The target is a DUF6292 domain-containing protein from Amycolatopsis.

Target sequence: MPFTARPQIGPDLEFSTRLREYVHRVSVAIGVGWESCAVDTSSPATGYIAVDWRLPGHADRDVAVLWDETQGWSVAIETHSGEDLIVVALLGGSLTPDPSAVADFLADVRGGTLAAPGAPVVPLPRPDLTASLDRHAAAPLLS

Starting nanobody, numbered sequentially along the chain: QVQLVESGGGLVQPGRSLRLSCAASGYISDRLLMAWYRQAPGKQRELVASILNDDRINYADSVKGRFTISRDNGKNTVYLQMNSLKPEDTAVYYCNVGVYDYWGQGTQVTVSS

All structures and binding effects here are computed, and only experiments could confirm them.

The first round changes the binder with S29->V, L33->I and Y100->T. S29 hydrogen-bonds to the backbone of target A116, L33 pairs backbones with target V88, and Y100 rests on target G112. If tested, this variant is predicted to come out far behind the starting design, which remains the current lead. No reliable pose emerges. Valine cannot replace serine's hydroxyl, which may contribute.

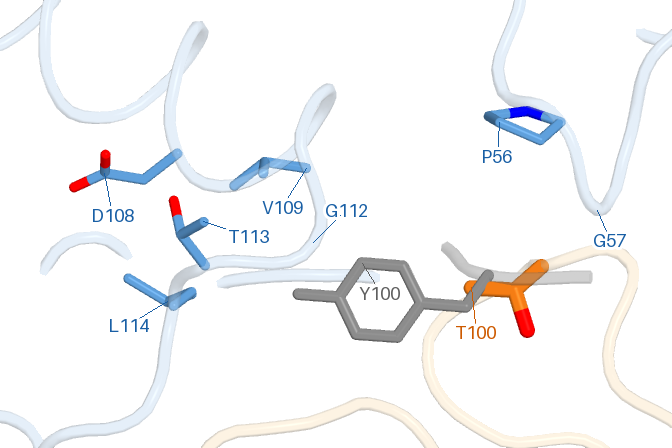
Y100->T laid onto the earlier pose near target V109, G112 and L114, with the old side chain gray, the new one orange and target residues blue. Only one of the repeated predictions is pictured each time, with dashes for its possible hydrogen bonds; the description keeps to bonds found in a majority of the models.

Next come D30->S, L33->I and L52->V. D30 hydrogen-bonds to the backbone of target G118, L33 meets target V88, and L52 lies against target V87 and L90. The variant is predicted to bind about as tightly as the current lead, which stays. S30 and I33 preserve the hydrogen bonds, and I33 picks up target V87 as V52 lets it go. Elsewhere, new contacts may offset losses such as the salt bridge from binder R56 to target D68.

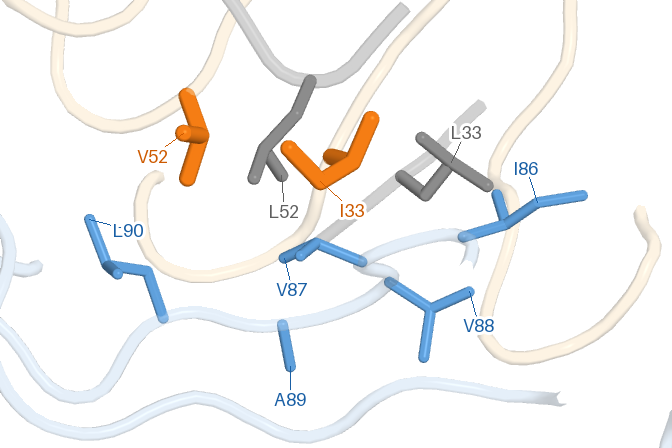
L33->I and L52->V beside target V87, V88 and L90.

L33->I and L52->V are now combined with Y100->W, replacing the tyrosine on target G112. This set is expected to make the binder less potent than the current lead. W100 adds a hydrogen bond to the backbone of target V109, but binder D30 loses its bond to target G118, and the salt bridge goes again. These losses may outweigh the gain.

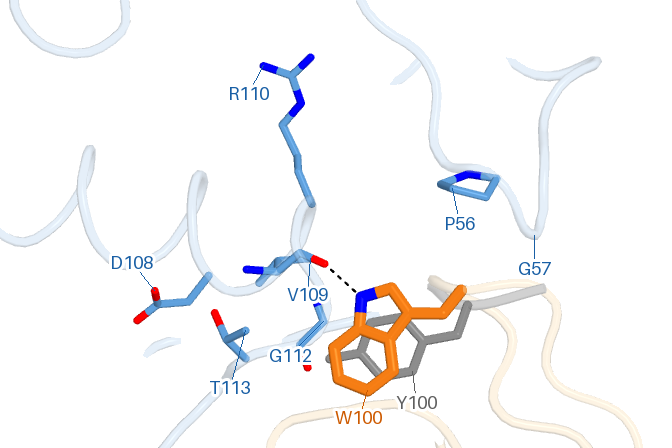
Y100->W near target V109 and G112.

The following round tries R31->H, S50->G and G98->R. R31 pairs backbones with target L90 and hydrogen-bonds to the backbone of target L91 and A116. S50 grazes target I86, and G98 bonds through its backbone to target H58. The prediction is a much worse binder, with no dependable placement. Histidine may lack arginine's reach, or arginine may crowd the glycine site.

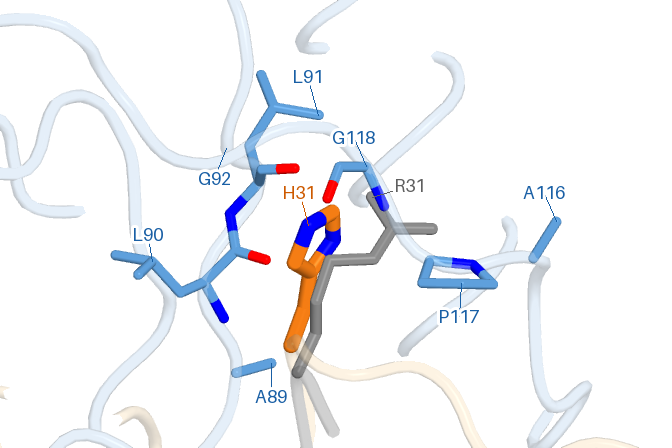
R31->H near target L90, L91 and A116.

Y27->S, S50->Q and Y100->N replace residues that touch target A115 and P117, I86 (faintly), and G112, respectively. In a test, the variant would be expected to trail the current lead badly. Its position on the target is uncertain. Removing both aromatic rings plausibly costs too much contact surface.

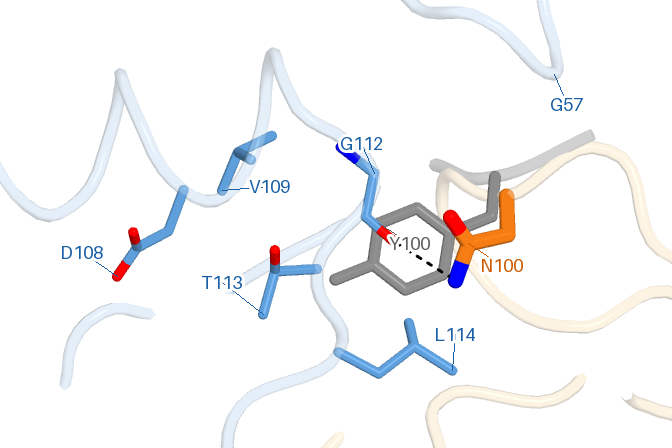
Y100->N near target V109, G112 and L114.

S29->L, L33->T and L52->V alter the hydrogen bond donor to target A116 and the leucines along target V87, V88 and L90. Predicted binding is far weaker than the current lead's, and no convincing complex forms. L52->V appeared in a neutral set earlier, so suspicion falls more on the lost hydroxyl at 29 or the polar threonine at 33.

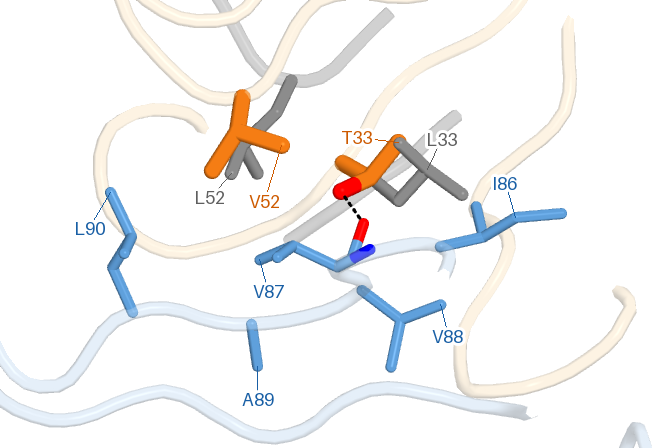
L33->T and L52->V beside target V87, V88 and L90.

In D30->W, L32->Y and D101->I, the outgoing D30 bonds to target G118, L32 sits against target A89 and L114, and D101 brushes target P56 and G57. Together they are predicted to cut potency sharply. With no trustworthy pose the cause stays open, though tryptophan may be too bulky at 30.

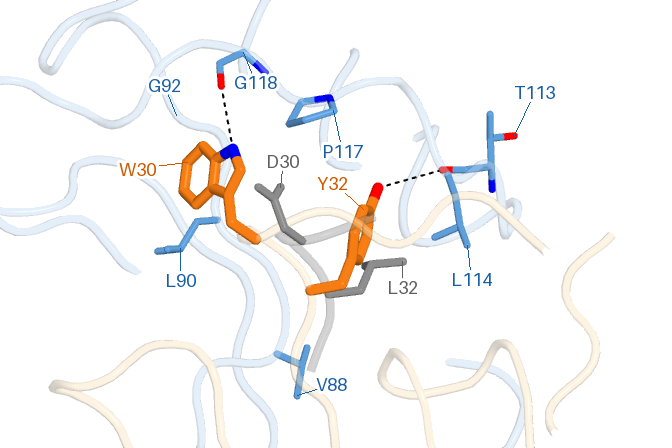
D30->W and L32->Y near target L114, P117 and G118.

Another round joins L32->Y with R56->F and Y100->R. L32 touches target A89 and L114, R56 has its salt bridge and leans on target V87, and Y100 covers target G112. The model suggests a better binder, and this becomes the current lead.

Y32 adds contact with target V109 and a hydrogen bond to the backbone of target T113. F56 trades the salt bridge for a seat against target Q71, V87 and L90. R100 hydrogen-bonds to the backbone of target D108, V109 and G112, where a helix ends. Exposed carbonyls at a helix end suit a positive hydrogen bond donor, a likely benefit, although no change is tested alone. L32->Y evidently did not doom the previous round by itself.

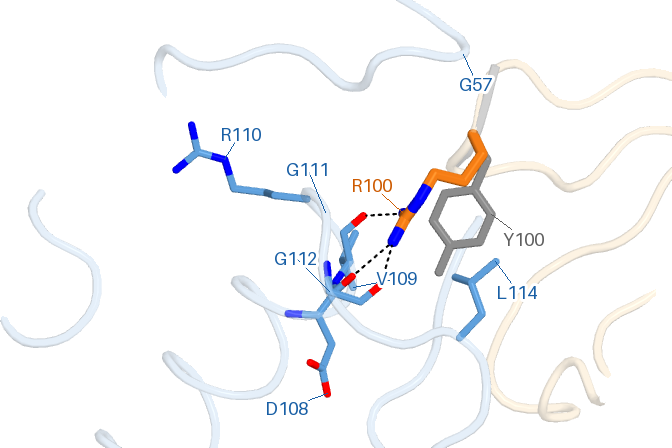
Y100->R near target D108, V109 and G112.

From this design come R31->P, L52->Y and F56->N. All three outgoing residues touch target L90, with R31 also pairing backbones with it. If tested, the variant should fall far behind the current lead, according to the prediction. No clear binding mode appears. Proline has no backbone NH and may disrupt the pairing, while tyrosine may overfill position 52.

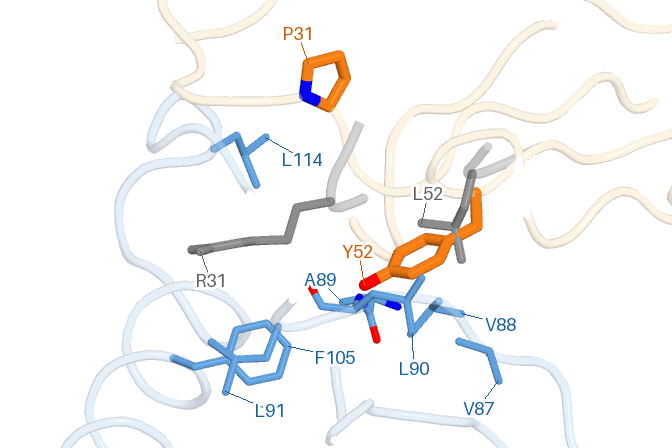
R31->P and L52->Y laid onto the earlier pose near target V87, L90 and L91.

L33->S, L52->Q and F56->V replace the side chains covering target Q71, V87, V88 and L90. The variant is predicted to bind much less tightly than the current lead, and cannot be placed with confidence. Polar or smaller side chains probably serve this largely hydrophobic strand poorly.

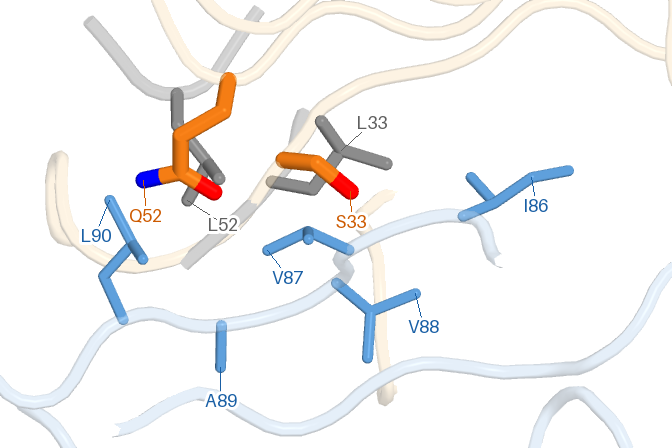
L33->S and L52->Q beside target V87, V88 and L90.

The next changes are D30->V, V99->N and Y102->T. Here D30 and Y102 only skim target G118 and L114, while V99 nestles against target V88 and V109. Modelled potency drops far below the current lead's, with no settled pose. Putting a polar amide between two target valines is a plausible cause.

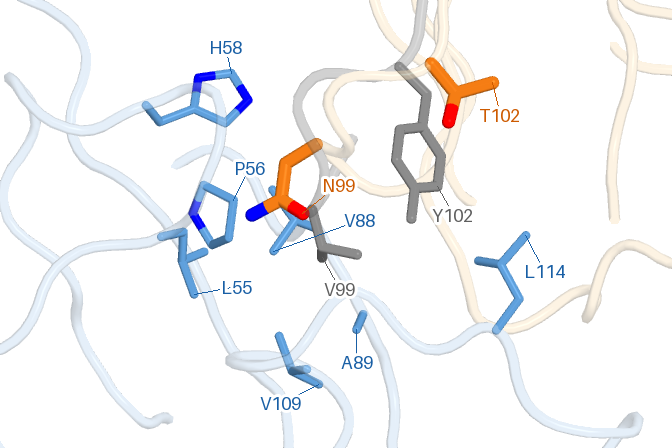
V99->N and Y102->T near target V88, V109 and L114.

Y27->L, D55->R and R100->Y follow. Y27 touches target A115, D55 has no stable partner, and R100 bonds to the backbone around the target's helix end. The forecast is a far poorer binder, without a reliable complex. Tyrosine probably cannot reproduce arginine's bonds, but the starting design docks with Y100, so the other changes may matter too.

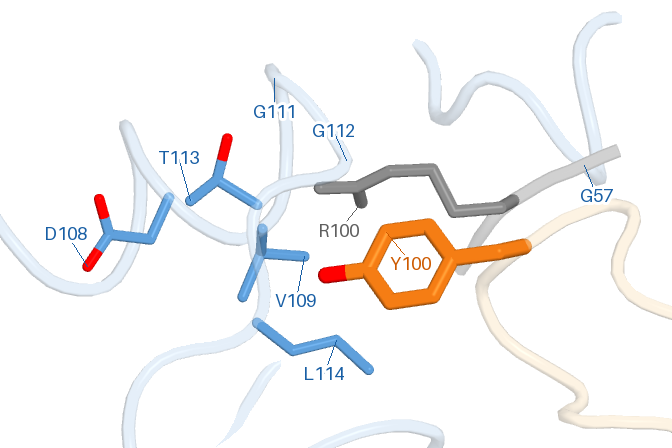
R100->Y near target D108, V109 and G112.

F56->Q, V99->D and R100->V replace the ring on target Q71, V87 and L90, the valine against target V88 and V109, and the arginine at the helix end. The variant is expected to test behind the current lead. The pose shifts: Q56 makes only glancing contact, D99 meets target H58 instead of the valines, and V100 merely touches target G112. Lost hydrophobic contact and hydrogen bonds likely both count.

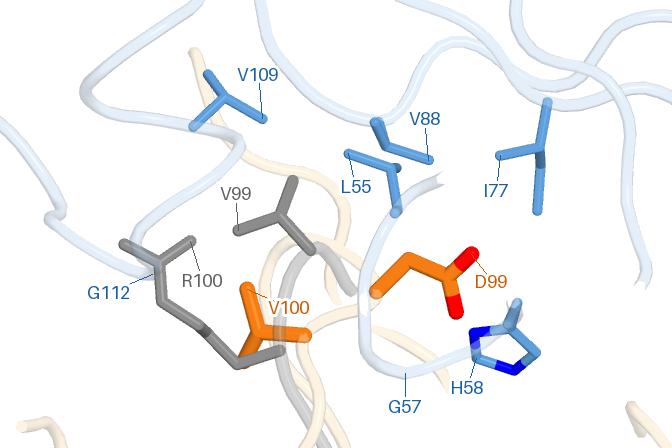
V99->D and R100->V near target H58, V88, V109 and G112.

With Y32->W, D55->G and F56->R, the round changes the tyrosine bonded to target T113, an aspartate with no steady contact, and the ring on target V87 and L90. Computed binding is much weaker than the current lead's. W32 keeps the hydrophobic contacts but loses the hydrogen bond, and R56 hardly reaches the target, forming no salt bridge. Binder S29 and G98 each lose a backbone bond, suggesting a disturbed fit.

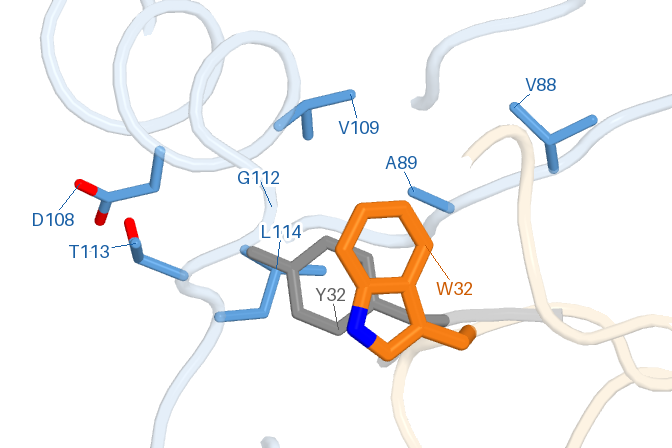
Y32->W near target A89, V109, T113 and L114.

L52->V, D54->P and D55->S all fall in CDR2, where L52 touches target L90 and neither aspartate has a lasting contact. They are predicted to make the binder more potent, and all three enter the current lead. V52 still meets target L90, P54 has no steady partner, and S55 just brushes target Q71. The contacts do not explain the gain; a stiffer or less negative loop might.

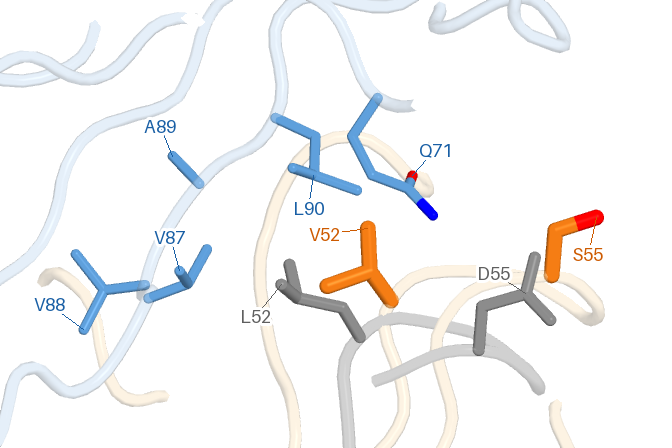
L52->V and D55->S near target Q71, V87 and L90.

Y27->K, Y32->M and S55->L are tried on that design. Y27 rests on target A115, Y32 on target A89 and L114, and S55 grazes target Q71. The calculation points to a much worse binder. L55 gains firmer contact with target Q71, but K27 finds no partner, M32 keeps only target L114, and binder S29 loses its bonds to target L114 and A116. The two rings may help hold CDR1 in place.

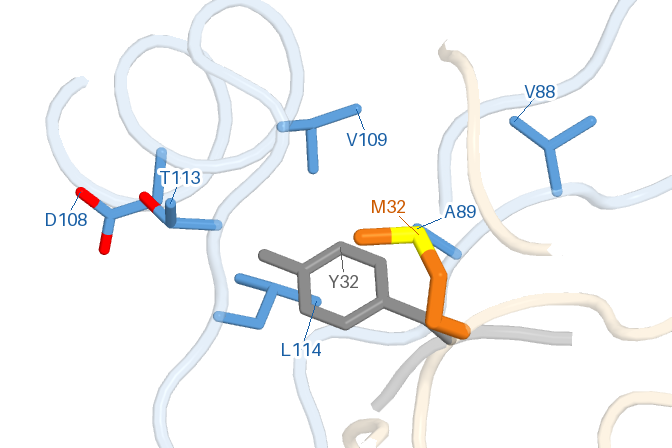
Y32->M near target A89 and L114.

R31->I, V52->Y and F56->I again change three residues touching target L90, with R31 now also bonding to the backbone of target L91 and P117. The predicted result of a test is a place far behind the current lead. No credible pose is found. Isoleucine cannot make side-chain hydrogen bonds, and tyrosine may again be too large at 52.

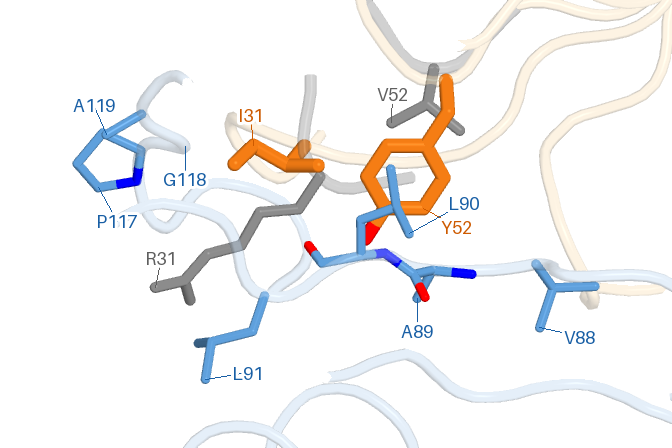
R31->I and V52->Y laid onto the earlier pose near target L90, L91 and P117.

R31->T, Y32->L and F56->N replace that same arginine, the tyrosine on target A89 and L114, and the ring on target Q71, V87 and L90. The variant is predicted to bind less tightly than the current lead. T31 retains backbone pairing with target L90 but loses the bonds to target L91 and P117. L32 keeps the tyrosine's partners, and N56 hydrogen-bonds to target Q71 but leaves L90. Binder R100 also loses bonds to target D108 and V109, so the cost is probably shared.

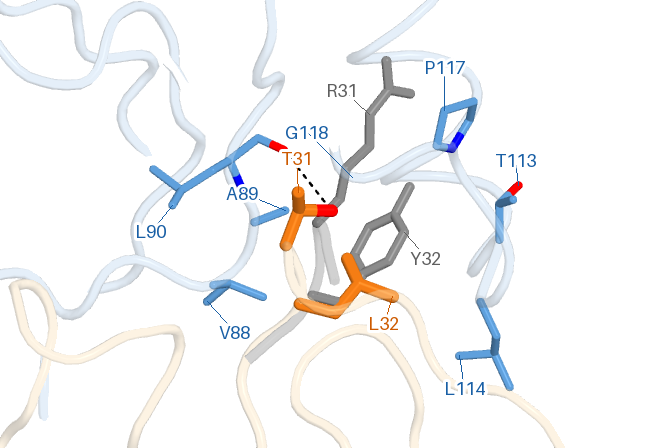
R31->T and Y32->L near target A89, L90, L114 and P117.

The best design overall carries L32->Y, L52->V, D54->P, D55->S, R56->F and Y100->R. It is predicted to bind far better than the start, with a confidently modelled interface.

Final sequence: QVQLVESGGGLVQPGRSLRLSCAASGYISDRYLMAWYRQAPGKQRELVASIVNPSFINYADSVKGRFTISRDNGKNTVYLQMNSLKPEDTAVYYCNVGVRDYWGQGTQVTVSS

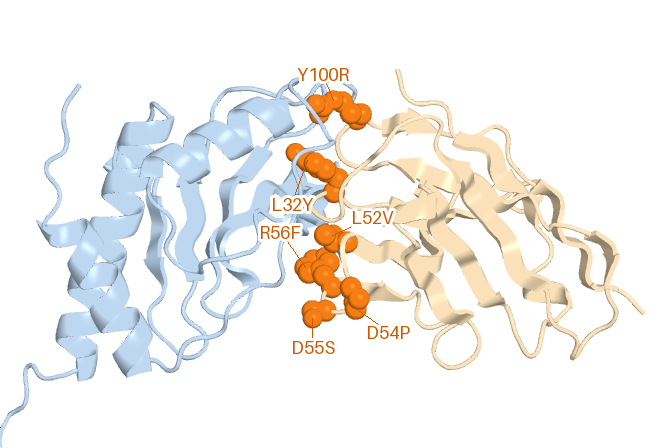
The whole final complex, with the target pale blue, the binder pale orange and side chains that differ from the start as orange spheres.

The predictions favor a binder that pairs backbones with target V88 and L90 through positions 33 and 31, and covers that strand with hydrophobic side chains: leucine or isoleucine at 33, a modest aliphatic at 52, phenylalanine at 56 and valine at 99. Along the target loop from L114 to G118, they favor tyrosines at 27 and 32, small polar residues at 29 and 30, and the long reach of arginine at 31. Arginine at 100 suits the backbone carbonyls at the target's helix end, while G98 bonds to target H58 and the preferred CDR2 carries P54 and S55.

The predictions disfavor sets that put polar residues at 33, 56 or 99, tyrosine at 52, hydrophobic residues at 29 or 30, or replacements for R31 and R100. Because changes always came in groups, each single-position preference remains an inference.